Student: Which surface does this nanobody cover on its target, an N-acetyltransferase domain-containing protein from Actinomycetes?

The target: MGHAEALERFERANREFFARHVSDRGDEYFEQFEHGLAALAEENRSARSLFFVAVDSGGEVVARVNVYDIDQPERTELGFRVAEHAEGKGVTTRAVQAALQVAGTRGVGTVAARASTANVASQRVLEKCGFVGTGQAERPAGSSKDFVGYRKDL

The starting nanobody: QVQLQESGGGLVQAGGSLRLSCTVSGRIRSRSAIGWFRQAAGKGREFVAAMIRYEGIAYHTDSVKGRFTISKDSAKNTMYLQMNSLKPEDTAVYYCAHSDYDDYGDGEDDYDNWGQGTQVTVSS

Co-folded model of the target and the binder:
């Protein structure tokens, strides 16, 4: 991970913003940040997942896009998050499109995604990138975290 | 269909150690969490620890921090709870649970699938 310090700054600077739609990852995440990055690096090296960052001209991370389980055709899933200051500027859409392109060249045929029912911005990004809603909740009824499922064939 | 099975429970003296295993049958996403809960006799299930699988980030409830360690075998669908410095109040049935999202929670309602439990008894 050539951008480890910039990535930690990104996650710290946007911690409260991300917590608006998903649970805060907590102090434990930051205490273990280097360990977590090493695990992600191993995922990349073993070709089990693809992890991308989008950076600005100053080298600061503005978005993360992850494609998990690329070696398991029915389980490949995309996730993303964008810095608050970069929201609404097309950064996330372009980053997701680029990640999908790379996944396609690696032989991935179908990608799933999930977005909180309350996170309209993420839902719009997925729709702009050609994902189609599956119409099914991804968690049990009564869960405090309701999600909408999406799917795209590449 | 995800199925979970705990093993490794038993009787141990206070101050001792025990390692629990949670074996997952079926395919689970990397974007998921595995948690441990415990239930003492006559009590509700309480959160012990959880790990987000793809990053290996571990979370522990305060009463077990420094004593219990959650870990995974990266080559297998198996998660472990290493329990050191055990106390009589750790006596409980221990359950592993799976959430199909990388957002861990400390409530029962945050987890989708549960094992049948394994008894841990810590004698004085």

Tutor: It covers a patch of helices, strands and loops, including target Arg25, Leu40, Tyr68, Glu77 and Arg114. Numbering is sequential along each chain, not an antibody scheme. All structures and binding effects here are computed, not measured.

Student: Does replacing binder Ile28 to Pro and Asp106 to Thr improve on the start?

Tutor: It does, in the prediction, so this mutant becomes the template, our best design so far. In CDR1, Ile28 has no steady target contact and Pro28 only grazes target Gln72 and Arg75. Position 106, in CDR3, makes none either way. These contacts don't explain the gain.

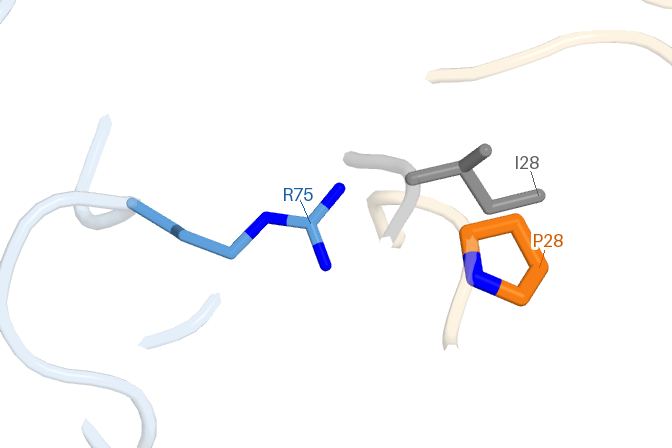
Ile28 to Pro beside target Arg75, with the old side chain gray, the new orange and target residues blue. The close-ups each come from a single predicted structure, whose polar contacts are dashed; only those that persist from model to model count as bonds in the text.

Student: How do Ser30 to Leu and Tyr104 to Asp alter recognition?

Tutor: Predicted recognition worsens sharply, with no reliable pose. Ser30 hydrogen-bonds to target Asp69, while Tyr104 only brushes target Arg25. Leucine lacks serine's hydroxyl, but either replacement could be responsible.

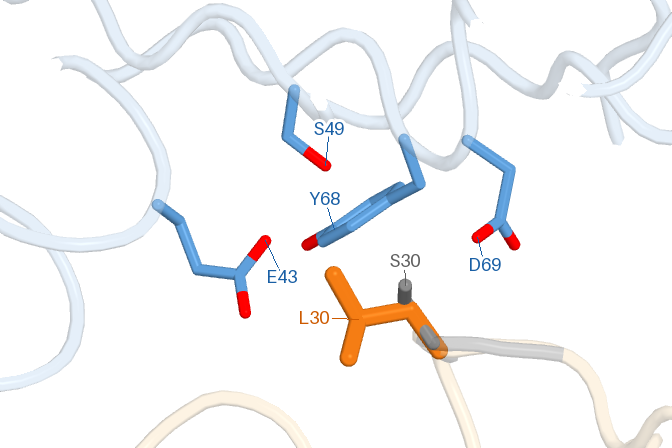
Ser30 to Leu, with target Tyr68 and Asp69.

Student: Is binding lower or higher after Tyr54 to Arg, in CDR2?

Tutor: Far lower, the prediction says, and the pose becomes uncertain. Tyr54 lies against target Leu40, Phe51 and Tyr68 and hydrogen-bonds to Arg25. A positive charge probably suits neither that greasy patch nor the neighbouring arginine.

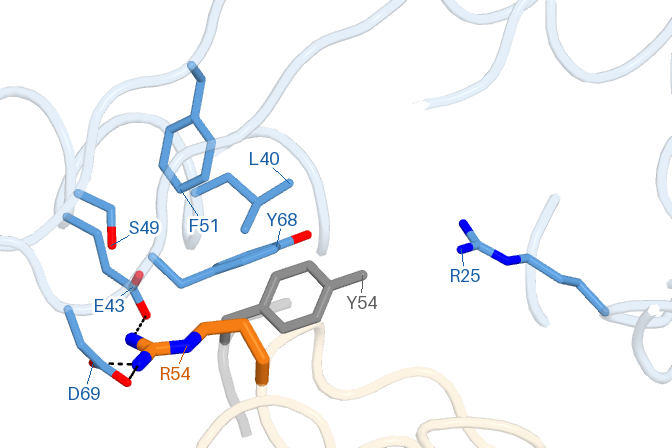
Tyr54 to Arg, with target Arg25, Leu40, Phe51 and Tyr68.

Student: Is it a worse binder after Arg31 to Tyr?

Tutor: Yes, much worse as modelled, with no dependable pose. Arg31 rests on target Tyr68 and forms a salt bridge with Glu77, a pairing tyrosine cannot supply, which may explain the drop.

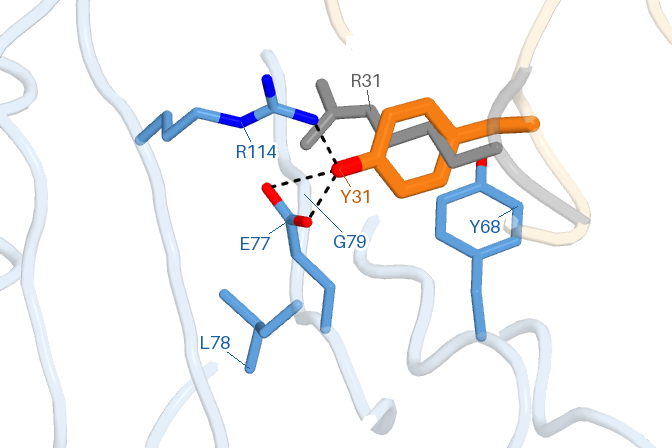
Arg31 to Tyr, with target Tyr68, Glu77 and Arg114.

Student: I can only afford improvements. Does Ser99 to Leu with Asp103 to Val qualify?

Tutor: It qualifies; predicted binding rises, and this becomes the template. In CDR3, Ser99 skims target Pro140, whereas Leu99 packs against Ala141. Val103 gives up aspartate's hydrogen bonding to target Ser23 and its contact with Val22, but still touches Ser23. Nonpolar contact may suit these loops, though neither replacement is tested alone.

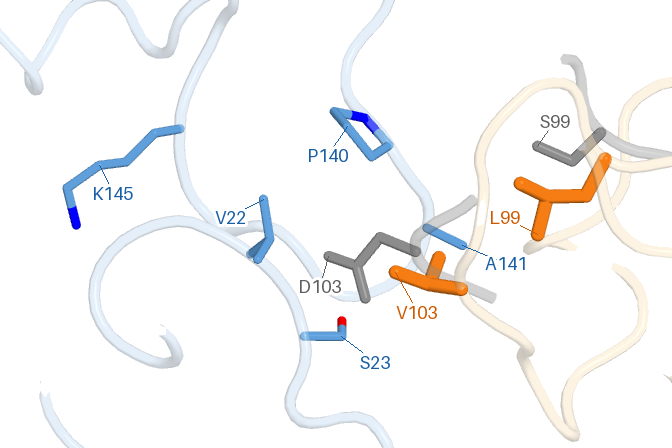
Ser99 to Leu and Asp103 to Val, with target Val22, Ser23, Pro140 and Ala141.

Student: Rank Ser30 to Thr against the template.

Tutor: The template is predicted to bind more strongly. Threonine keeps the hydrogen bonding to target Asp69, but binder Arg27 loses contacts with target Pro73 and Arg75. Perhaps the extra methyl disturbs CDR1.

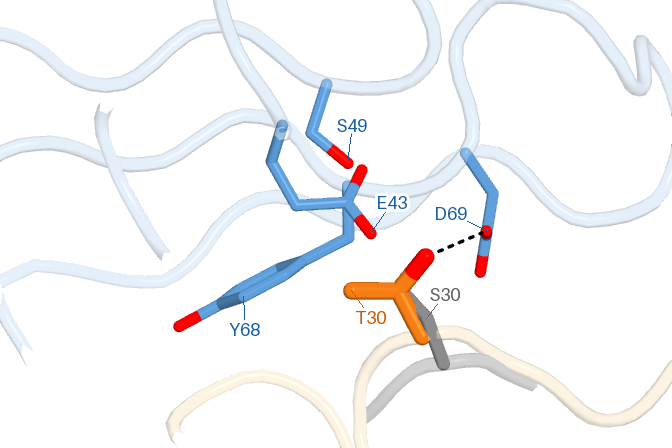
Ser30 to Thr, with target Tyr68 and Asp69.

Student: Does Glu55 to Pro with Gly56 to Ser retain, exceed or fall short of the template's binding?

Tutor: It falls short in the prediction. Pro55 touches target Gly36 and Leu40 but forfeits glutamate's salt bridge to Arg25, a plausible cost. Ser56 preserves glycine's backbone hydrogen bond to target His35, though it could still share the blame.

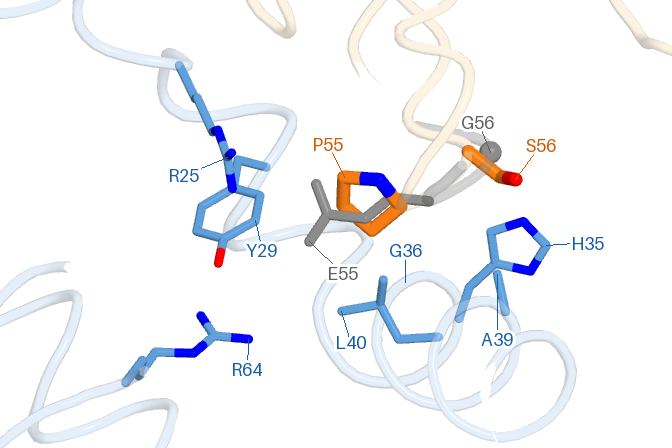
Glu55 to Pro and Gly56 to Ser, with target Arg25, His35, Gly36 and Leu40.

Student: What do Pro28 to Ser and Tyr54 to Glu do to recognition?

Tutor: Predicted recognition is about unchanged, so the template stays. Ser28 adds a backbone hydrogen bond to target Arg75. Glu54 still touches target Tyr68, but loses Leu40 and meets the like-charged Glu43. A gain and a loss may cancel.

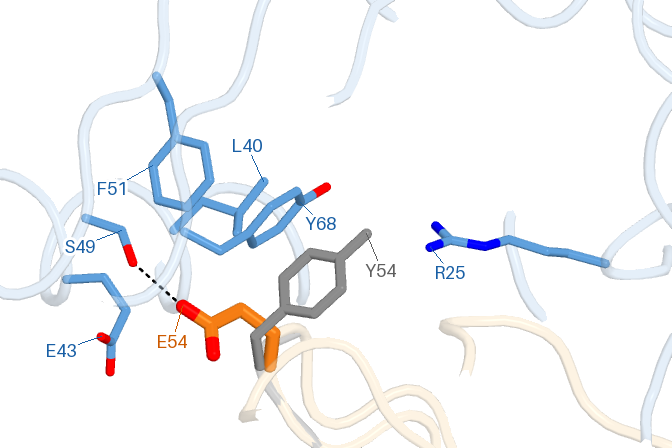
Tyr54 to Glu, with target Leu40, Glu43 and Tyr68.

Student: Is binding lower or higher after Pro28 to Leu and Arg29 to Leu?

Tutor: Lower, as computed. Position 28 stays marginal, while Leu29 loses arginine's salt bridge to target Glu77 and only grazes Arg114. The missing charge is a suspect, but it isn't isolated here.

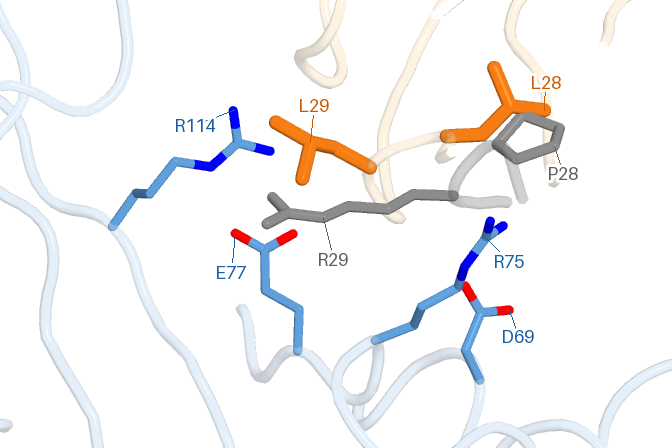
Pro28 to Leu and Arg29 to Leu, with target Arg75, Glu77 and Arg114.

Student: Does Ala58 to Pro make a worse binder?

Tutor: Yes, predicted binding is weaker. The Ala58 backbone hydrogen-bonds to target Gln32, in a helix; Pro58 merely rests against it. Proline has no amide hydrogen to donate, which may be why.

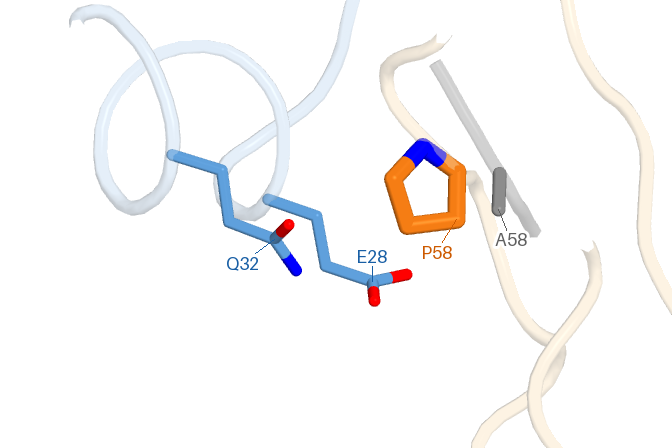
Ala58 to Pro, with target Glu28 and Gln32.

Student: Would Ile57 to Gly with Tyr104 to Glu earn a place in my budget?

Tutor: No; predicted binding drops steeply and the pose shifts. Ile57 packs against target Tyr29 and Gln32, whereas glycine, without a side chain, hardly reaches the surface. Glu104 gains a backbone hydrogen bond to target Ser23. Lost packing could be the cause, but both mutants with an acid at 104 fare badly.

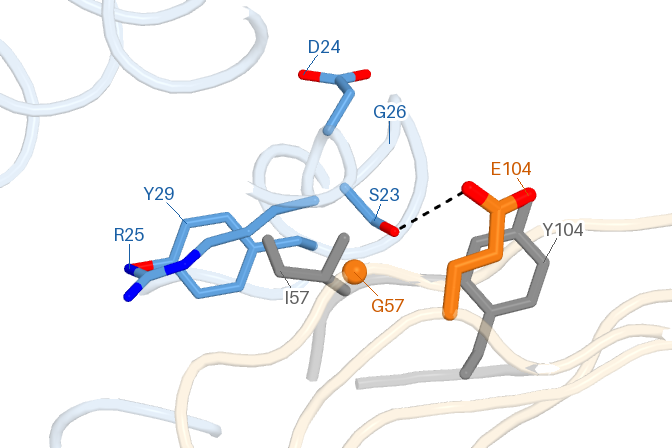
Ile57 to Gly and Tyr104 to Glu, with the old binder laid onto the new pose, near target Ser23, Arg25 and Tyr29.

Student: Which binds more strongly, the template or Tyr101 to Arg with Asp112 to Met?

Tutor: The template, by prediction. Tyr101 lies against target Val22, Arg114 and Pro140. Arg101 keeps Pro140 and pairs with Glu138, but brings positive charge beside Arg114, possibly a poor trade. Position 112 has no steady contact either way.

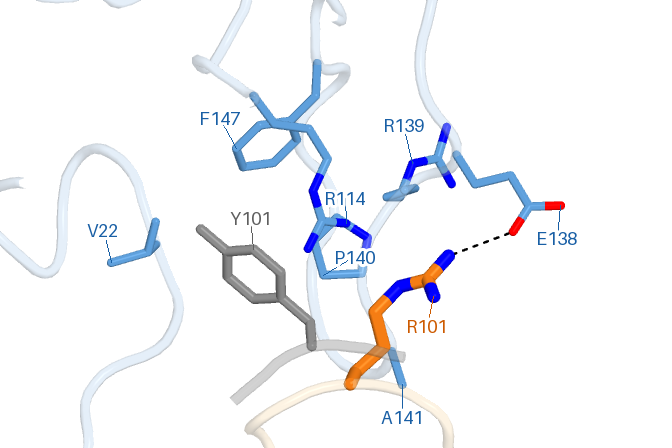
Tyr101 to Arg, with target Val22, Arg114, Glu138 and Pro140.

Student: Does Tyr54 to Leu with Tyr101 to Thr match, exceed or trail the template?

Tutor: It roughly matches its predicted binding, and the template stays. Leu54 loses tyrosine's hydrogen bond to target Tyr68 but packs against Leu40, Glu43 and Tyr68. The small Thr101 only brushes target Arg114 and Arg139, abandoning the ring's packing.

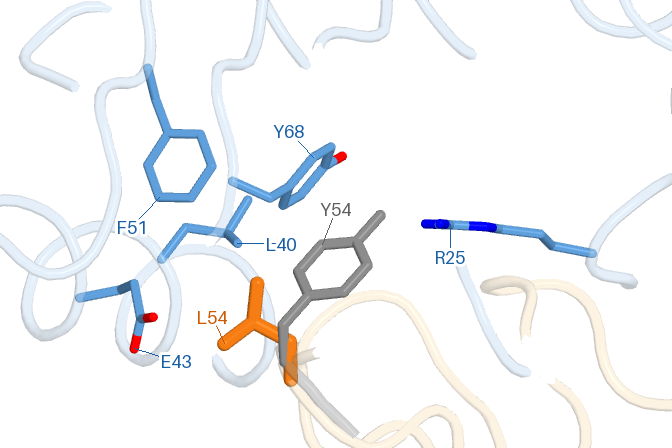
Tyr54 to Leu, with target Leu40, Glu43 and Tyr68.

Student: How does Arg29 to Asp alter recognition?

Tutor: It worsens greatly in the model. Aspartate pairs with target Arg114 but faces Glu77, arginine's former partner, with like charge. Binder Ser30 also loses its backbone hydrogen bond to target Asp69. Together with the leucine mutant, this suggests position 29 prefers positive charge.

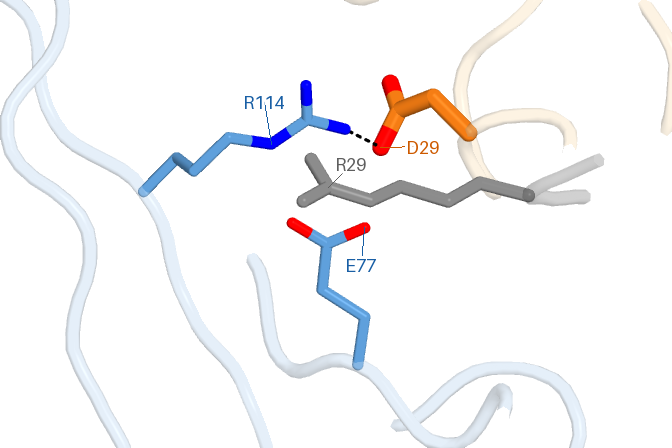
Arg29 to Asp, with the old binder laid onto the new pose, near target Glu77 and Arg114.

Student: Is binding lower or higher with Tyr54 to Leu alone?

Tutor: Higher, as predicted, making this the template. Leucine again packs against target Leu40, Glu43 and Tyr68, so tyrosine's hydroxyl seems dispensable. Binder Ile52 and Asp102 gain contacts with target Arg25. By comparison, Thr101 probably cancels this benefit in the earlier pair.

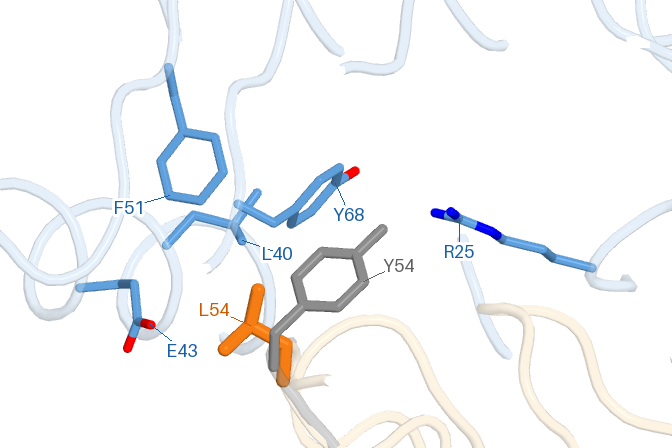
Tyr54 to Leu, with target Arg25, Leu40, Glu43 and Tyr68.

Student: Is it a worse binder after Asp102 to Lys?

Tutor: Yes, far worse by prediction. Asp102, in CDR3, holds target Arg25 through a salt bridge and a backbone hydrogen bond. Lysine loses these and puts like charges together, the likely cause.

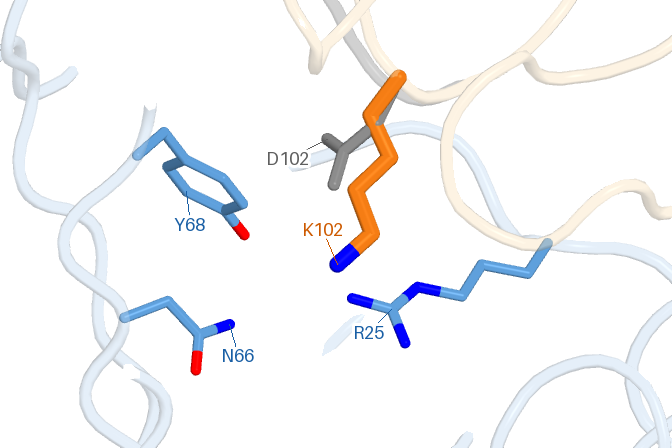
Asp102 to Lys, with target Arg25, Asn66 and Tyr68.

Student: Which design is best overall?

Tutor: The one carrying Pro28, Leu54, Leu99, Val103 and Thr106. It is predicted to bind far better than the start, with a confidently modelled interface.

Its sequence: QVQLQESGGGLVQAGGSLRLSCTVSGRPRSRSAIGWFRQAAGKGREFVAAMIRLEGIAYHTDSVKGRFTISKDSAKNTMYLQMNSLKPEDTAVYYCAHLDYDVYGTGEDDYDNWGQGTQVTVSS

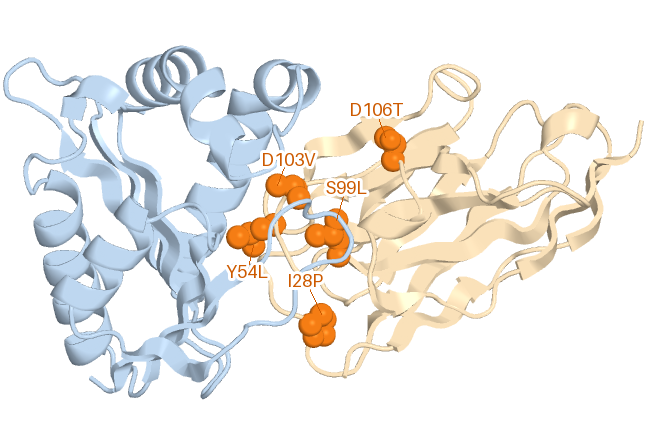
The final complex, target pale blue and binder pale orange, with side chains that differ from the start as orange spheres.

Student: So what does this target want from a binder?

Tutor: The predictions favor matched charges around nonpolar packing. In CDR1, that means Arg29 and Arg31 facing target Glu77, and a small serine at 30 for target Asp69. Target Arg25 is best met by acids, Asp102 and probably Glu55. Leucine at 54 suits the patch around target Leu40 and Tyr68, while Ala58 offers its backbone to target Gln32. Evidence from paired replacements also supports Ile57, Tyr101, and Leu99 with Val103.

They disfavor reversing the charge at 29 or 102, tyrosine at 31, arginine at 54, a larger residue at 30 and proline at 58.